A glutamate three residues into the target's chain sits on an N-terminal loop, where the starting antibody meets it with a salt bridge and hydrogen bonds to both side chain and backbone. The target is restriction endonuclease subunit R from Bacteroidota, or possibly one domain of it, and the binder is an antibody Fv.

Target sequence: MVELNLPSFEYRIKKTEGKIFIFDEIRKKYVTLTPEEWVRQHVVNYMIAHLHYPRALIRIEGGTRYNTLRKRTDIVVYTRSGDPWMVVECKAPEQKIGPDTLRQVSVYNATLRALYVAVTNGITTVCAGTTAAKVLSNFPPYD

Starting design: VH: EVQLQESGPSLVKPSQTLSLTCSVTGVSDILHVFNWIRKFPGNKFEYMGYITHFGTTSYNPSLKSRISFTRDTSKNQFYLKLNSVTTEDTATYYCAIGSHAIWGAGTTVTVSS VL: DVVMTQSPVSLPVSLGDQASISCRSSQSLYREYNGNLLHWFLQKPGQSPKLLIYKASNRASGVPDRFSGSGSGTDFTFKISRVEAEDLGVYFCFQSTHLPLTFGGGTKLEIK

Modelled complex:
């Protein structure tokens, strides 16, 4: 496996009828393991264990009924008052990440109105504040 | 202990498809990357790409039109096909596990008429 | 592709000498959470490659402490403090920071 540019963590895997599942500590269940889910689980661990985001304020949510594509799964971090603070799209490690990839997530953020939007493939991360025209190379501190 | 063994033909004619098998034993973690690498005469290594246990592939762009990887997870086997070979494909072919990794024994393939 | 430039091509030594091999990359090999993904292996005639040093400076299991690696970013060095007869062969660096993985041209360590 191409090594992700994220800290490793202790994960739980089970294999059932030829399908592979990973335990999701946020959703408290086993979910289908895909390359994107592998990245998502690493990002969640990074947020909690290294960035110290409050675990209770992290959600893994399906897309809104905003367009015909309902298969989207995003990480959403909330403010302590319950508003969306950051939305993160995870992609397979083989997919390219750059400023252009933020544009697609920003369209989805029109409904959520989070203060930050981010995209990562587990190797490269791009993040932007929605009220300032500035791009970050990593996730912002939580405050 | 992890062990990898390549197998397949030692001689292939030009324009044919080269097919190789990597057999893996001693692996307990299913999230490994399985690499294909070849060594040309003259000590030149070329990375061909990888396949994961999930079937996700990445190919060296220099080979992308001619190469494919597949796997059989029930047999712990990983397969390489290289189409339309020429004498320039004469090399020792290795499979390897991980990014800095454990190498198989290698199998030498000669392409000649 | 990342170009890996390895020198010297041939390194004649006497037993007991120190040996030093250089590897340079055309792009940085550093990752914040993984370090430098630059690795060294030895291949003896008729044998499979054997990993010696991973992530620039870490010895693989069972590798004697006379082998060491150092460097960061684009410049890396591999050293043998006292060459023994069993150390003869061709040494290679390679990088796994960028796809495709790319290899140095090799350094033949031989007795003069």
């Amino acid at each position: 496996m191409v090594e992700l540019n994220l800290p490793s963590f202790e994960y739980r895997i089970k294999k059932t009828e030829g399908k592979i599942f990973i335990f999701d500590e946020i959703r408290k269940k086993y979910v289908t393991l895909t390359p994107e889910e592998w990245v998502r689980q690493h990002v969640v661990n990074y947020m909690i264990a290294h960035l110290h985001y409050p675990r209770a304020l992290i959600r893994i949510e399906g897309g809104t009924r905003y367009n015909t594509l309902r298969k989207r799964t995003d990480i959403v971090v909330y403010t302590r008052s319950g508003d969306p603070w950051m939305v993160v799209e995870c992609k397979a490690p083989e997919q390219k990440i750059g400023p252009d990839t933020l544009r697609q997530v920003s369209v989805y953020n029109a409904t959520l109105r989070a203060l930050y939007v981010a995209v990562t493939n587990g190797i490269t991360t791009v993040c932007a504040g929605t009220t300032a025209a500035k791009v970050l190379s990593n996730f912002p501190p939580y405050d | 202990e992890v062990q990898l063994q390549e197998s397949g033909p030692s001689l292939v004619k030009p324009s044919q498809t080269l097919s190789l098998t990597c057999s893996v034993t001693g692996v307990s973690d299913i999230l490994h990357v399985f690499n294909w690498i070849r060594k040309f005469p003259g000590n030149k290594f070329e990375y061909m790409g990888y396949i994961t246990h999930f079937g996700t592939t990445s190919y060296n762009p220099s080979l992308k039109s001619r190469i494919s990887f597949t796997r059989d997870t029930s047999k712990n086997q990983f397969y390489l096909k290289l189409n339309s070979v020429t004498t320039e494909d004469t090399a020792t072919y290795y499979c390897a596990i991980g990014s800095h990794a454990i190498w198989g024994a290698g199998t030498t393939v000669t392409v000649s008429s | 592709d990342v170009v890996m430039t390895q020198s010297p091509v041939s390194l004649p030594v006497s037993l007991g000498d120190q040996a030093s091999i250089s590897c340079r990359s055309s792009q940085s090999l550093y990752r914040e959470y993984n370090g430098n993904l630059l690795h060294w292996f030895l291949q003896k005639p008729g044998q499979s490659p054997k990993l010696l040093i991973y992530k620039a400076s870490n010895r693989a299991s069972g590798v004697p402490d006379r082998f060491s690696g150092s460097g960061s970013g684009t410049d890396f060095t591999f050293k043998i403090s006292r060459v023994e007869a069993e150390d003869l062969g061709v040494y290679f660096c390679f990088q796994s920071t960028h796809l495709p993985l790319t290899f140095g041209g090799g350094t033949k360590l031989e007795i003069k």

All structures and binding effects here come from computation, and none has been measured. Binder residues carry H: or L: for the heavy or light chain, numbered sequentially along each rather than by an antibody scheme. Target residues have no prefix.

That glutamate is E3. The light chain follows its loop through to P7, while the heavy chain covers M1, V2, E94 and a largely hydrophobic patch around I13, I20 and W38. Each step edits the parent sequence, meaning the best design so far.

The first step changes S to I at position H:28, in CDR-H1, and E to K at position L:32, in CDR-L1. The serine has no steady contact, and the glutamate only grazes N5 and N138. The predicted verdict is neutral for binding, so the parent stays. The isoleucine finds no partner and the lysine just brushes N5, suggesting that both lie too far out to matter much.

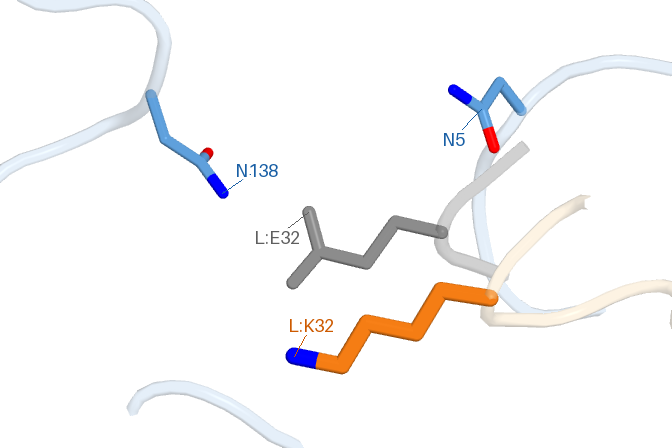
E to K at position L:32 beside N5 and N138, with the old side chain in gray, the new one in orange and target residues in blue. The close-ups each come from a single predicted structure, whose polar contacts are dashed; the discussion ignores those that don't recur across predictions.

The next step changes L to V at position H:31 and R to E at position L:31. The leucine rests against M1, Y11, I13 and W38, while the arginine hydrogen-bonds to the backbone of E3 and lies against N5. With these edits, the binder is predicted to rank far below the parent. No reliable pose emerges, and neither edit is kept. Valine has less reach, and glutamate puts a negative charge near E3, so either could contribute.

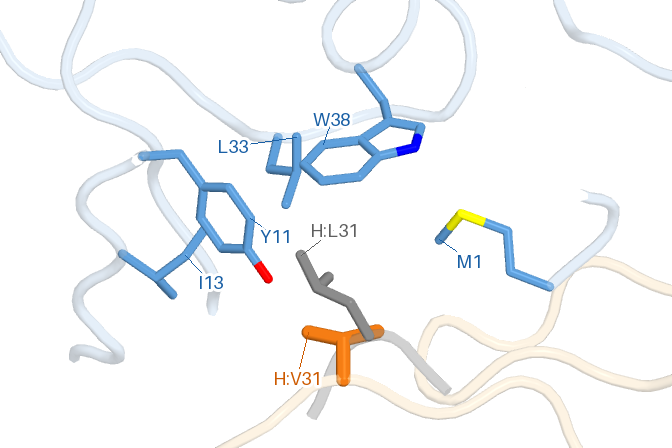
L to V at position H:31, overlaid on the parent's pose, with M1, Y11, I13 and W38.

Two neighbors in CDR-L1 come next: Y to S at position L:33 and N to S at position L:34. The tyrosine contacts N5, L6, P7 and Y46, hydrogen-bonding to the last. The asparagine hydrogen-bonds to E3 and the backbone of L4. The pair yields a far looser binder in the prediction and is dropped. The complex has no convincing pose, probably because serines are too small to replace the ring's surface and the amide's reach.

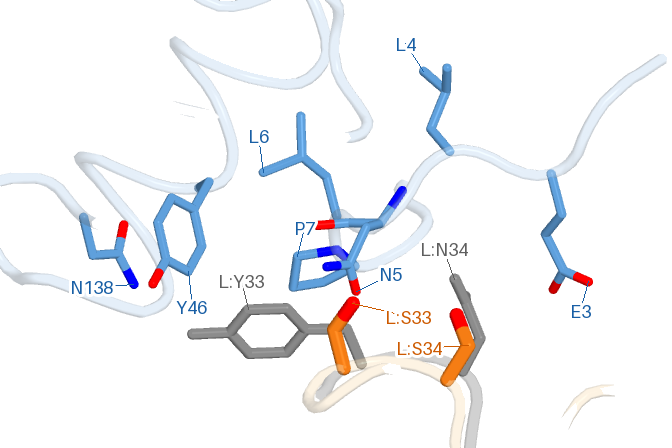
Y to S at position L:33 and N to S at position L:34, overlaid on the parent's pose, with E3 through P7 and Y46.

Another step changes E to Q at position L:32, which skims N5 and N138, and Y to F at position L:33, removing the hydroxyl that bonds to Y46. The variant's predicted affinity comes out ahead, and it becomes the parent. Phenylalanine still covers L6, P7 and Y46, while glutamine barely reaches N5. The hydroxyl therefore looks dispensable, with the ring doing the work, though the gain cannot be assigned to either edit.

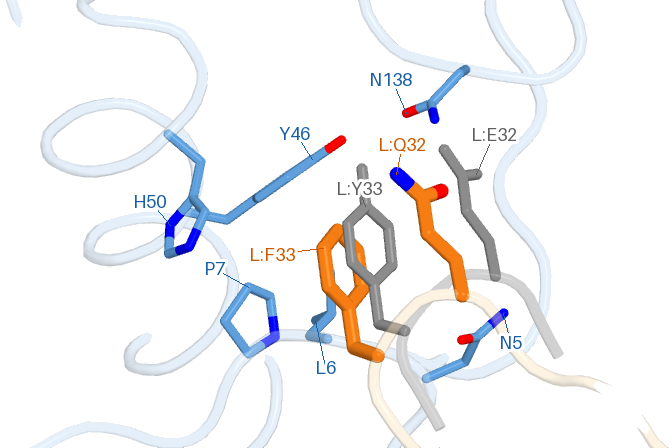
Y to F at position L:33 and E to Q at position L:32, with N5, L6, P7 and Y46.

Four edits then arrive together: F to Y at position H:54, Q to L at position L:32, L to T at position L:37 and K to I at position L:55. H:F54 nestles against M1, I20 and L33. L:Q32 grazes N5, L:L37 grazes E3, and L:K55 forms the salt bridge with E3. The set leaves the modelled hold on the target far looser and is discarded. No dependable pose remains. Losing the salt bridge is a natural suspect, as is adding a hydroxyl among hydrophobic residues.

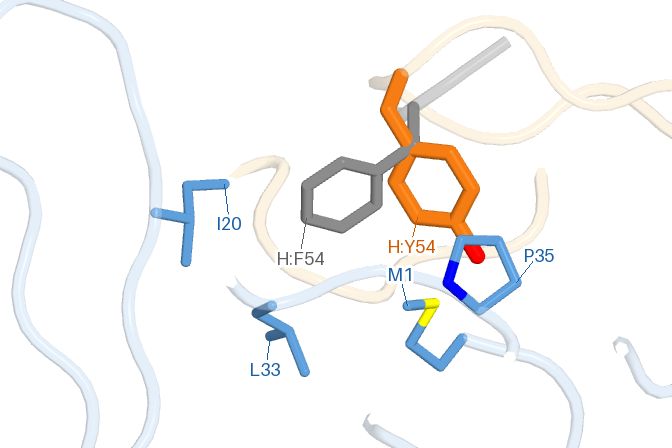
F to Y at position H:54, overlaid on the parent's pose, with M1, I20, L33 and P35.

A heavy-chain step changes H to S at position H:32, H to Y at position H:53, T to S at position H:56 and S to L at position H:58. The histidines brush M1 and I20 respectively, the threonine leans on P35, and the serine skims E94. The computed verdict is stabilizing for binding, and all four carry forward. H:Y53 now rests on I20 and H:L58 on E94, while both new serines make only glancing contact. Elsewhere, L:F33 gains a backbone hydrogen bond to N5 and H:S99 loses its bond to E3. The added packing may explain the gain.

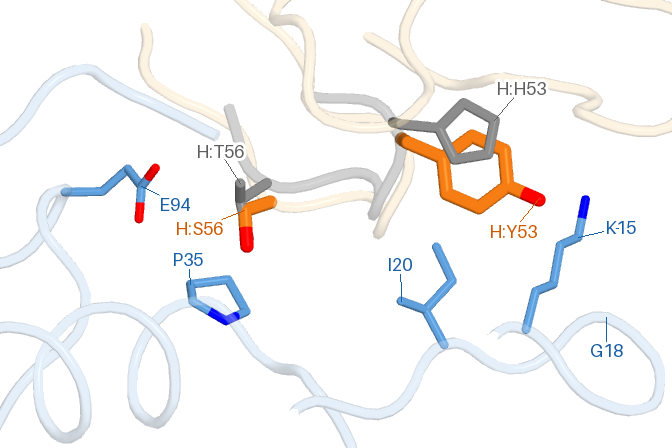
T to S at position H:56 and H to Y at position H:53, with I20, P35 and E94.

The following step reverses one of these, with L to S at position H:58, and adds Q to R at position L:32. The leucine lies against E94, and the glutamine skims N5 and N138. The binder is expected to rank alongside the parent, which stays. Serine barely reaches E94, arginine brushes N5, Y46 and N138, and H:S99 regains its bond to E3. Either the leucine matters little or the other changes offset its loss.

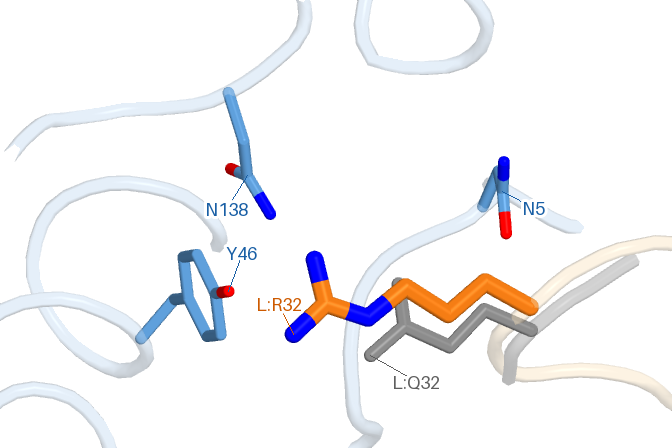
Q to R at position L:32, with N5, Y46 and N138.

L to V at position H:31 now returns, paired with L to D at position H:58. In this parent, H:L31 contacts Y11 and shares a backbone hydrogen bond with M1, while H:L58 contacts E94. These edits yield a looser predicted binder and are set aside. Valine touches W38 instead, aspartate only grazes E94, and H:F54 shifts from I20 toward P35. The shorter branch may reseat the heavy chain, and an acid near E94 may be unwelcome. Since valine permits a pose here, the earlier collapse may owe more to glutamate at L:31.

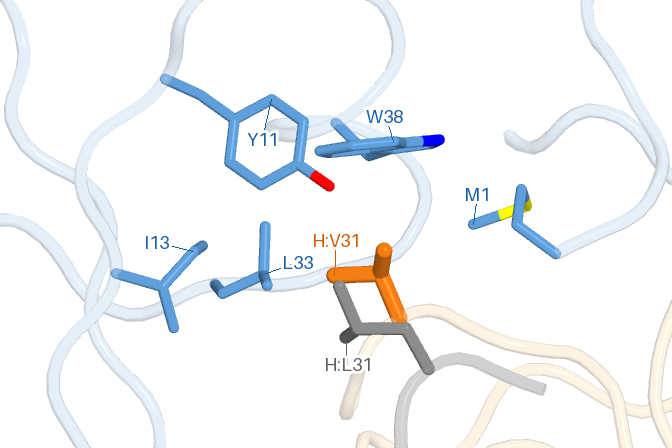
L to V at position H:31, with M1, Y11, I13 and W38.

Next come S to T at position H:56, which lightly touches P35 and E94, and R to A at position L:31, which lies against N5. The computed affinity comes out far behind, and the parent stands. Threonine packs against P35 and E94, but alanine barely reaches N5, and L:N34 loses its hydrogen bond to E3. Earlier parents tolerated the threonine, so the missing arginine is the likelier cause, perhaps because it supports the contacts around E3.

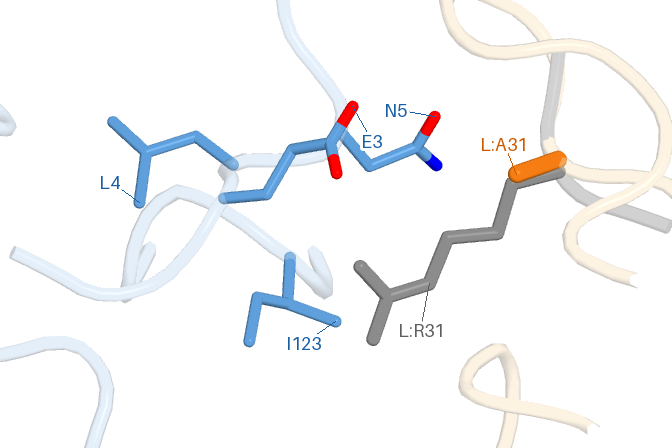
R to A at position L:31, with E3, L4, N5 and I123.

A step in the CDR3 loops changes S to K at position H:99, which grazes E3, and L to Y at position L:101, which has no steady contact. The pair leaves the predicted hold tighter and enters the parent sequence. The lysine only skims E3, and the tyrosine only skims V2. Extra positive charge near the glutamate is a plausible benefit, though these faint contacts cannot establish it.

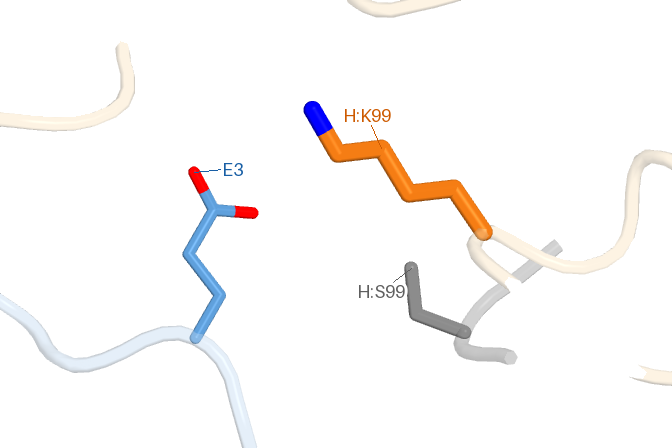
S to K at position H:99, with E3.

The next edits are H to F at position H:100 and Y to L at position L:30, neither of which steadily touches the target. The modelled verdict is neutral for binding, and they are not kept. The new side chains also stay clear of the target, which may be why little changes, although H:S56 gains contact with E94 and L:N34 bonds to the backbone of L6.

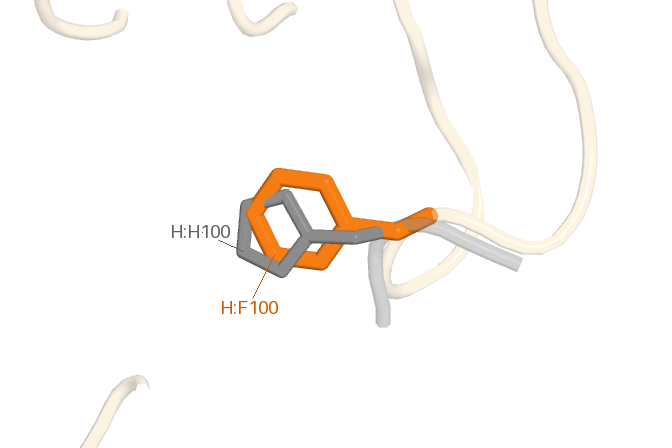
H to F at position H:100, with no target residue close enough to draw.

H to F at position H:100 is then combined with S to T at position L:96 and L to F at position L:99. None of the old residues has a lasting target contact. With these edits, the binder is predicted to rank above the parent, and replaces it. The new residues make no steady contact either. H:S56 again settles against E94, but it did so in the neutral step too, so the contacts do not explain this gain.

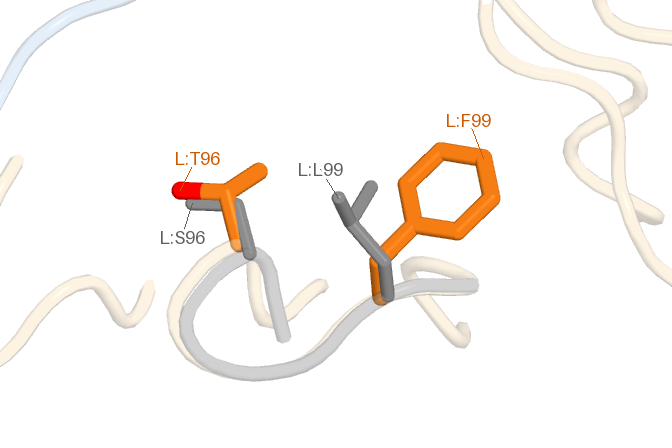
L to F at position L:99 and S to T at position L:96, with no target residue close enough to draw.

In CDR-H2, a step changes Y to T at position H:53 and F to L at position H:54. The tyrosine rests on I20, and the phenylalanine on M1, I20 and L33. The pair yields a tighter binder in the model and carries forward. Threonine barely meets I20, while leucine contacts M1, L33, T34 and P35. Nearby, H:I30 gains I13, and H:L31 gains I20 and L33. Removing the two rings seems to let CDR-H1 settle further into the hydrophobic patch.

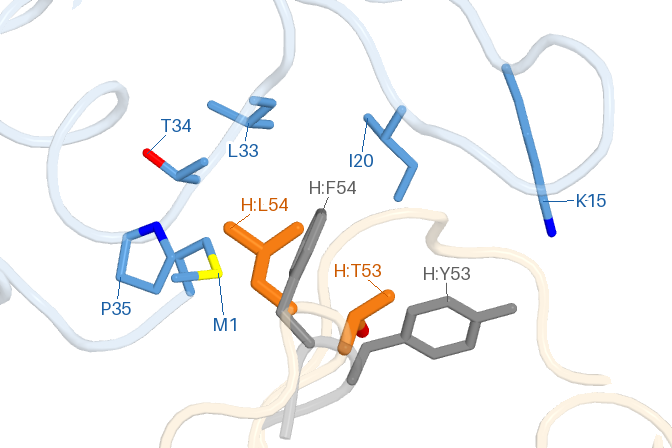
F to L at position H:54 and Y to T at position H:53, with M1, I20, L33, T34 and P35.

Another step changes I to M at position H:30, L to D at position H:31 and S to D at position H:56. The isoleucine contacts I13 and I20, the leucine spans M1, Y11, I13, I20, L33 and W38, and the serine hydrogen-bonds to E94. The predicted affinity comes out far behind, and the edits are dropped. Methionine keeps the isoleucine's contacts, but H:D31 merely brushes M1. H:D56 leans on P35 with its charge close to E94, and H:Y50 loses its bond to that glutamate. Lost hydrophobic packing and charge repulsion probably both contribute.

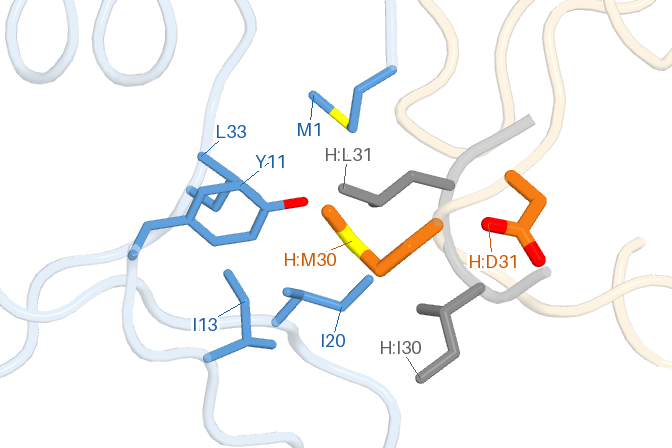
L to D at position H:31 and I to M at position H:30, with the parent overlaid on the new pose beside M1, Y11, I13, I20 and L33.

The best design overall is the one that adds H:T53 and H:L54 to the earlier retained edits. It is predicted to bind far better than the start, with a confidently modelled interface.

Final design: VH: EVQLQESGPSLVKPSQTLSLTCSVTGVSDILSVFNWIRKFPGNKFEYMGYITTLGSTLYNPSLKSRISFTRDTSKNQFYLKLNSVTTEDTATYYCAIGKFAIWGAGTTVTVSS VL: DVVMTQSPVSLPVSLGDQASISCRSSQSLYRQFNGNLLHWFLQKPGQSPKLLIYKASNRASGVPDRFSGSGSGTDFTFKISRVEAEDLGVYFCFQTTHFPYTFGGGTKLEIK

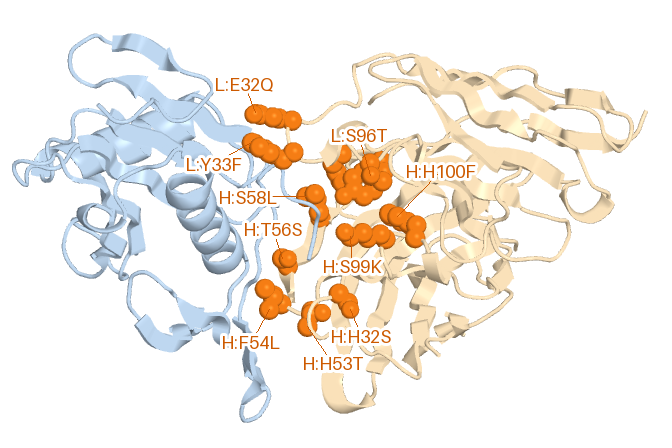
The final complex, with the target in pale blue, the binder in pale orange and side chains that differ from the start as orange spheres.

Around E3, the predictions favor positive charge and hydrogen-bond donors. L:K55 and H:K99 both form salt bridges with it in the final model, L:N34 bonds to its side chain, and L:R31 to its backbone. Further along, L6, P7 and Y46 suit an aromatic ring at L:33, with no hydroxyl needed.

On the heavy chain, the predictions favor aliphatic side chains at H:30, H:31 and H:54, especially leucine at H:31, with H:V33 against M1. E94 suits neutral hydroxyls from H:Y50 and H:S56, while peripheral L:32 accepts either charge. Bearing in mind that the edits all came in groups, the changes to avoid are acids near E3 or E94, a shorter or charged residue at H:31, and the loss of the long side chains and amide that hold the target's N-terminal loop.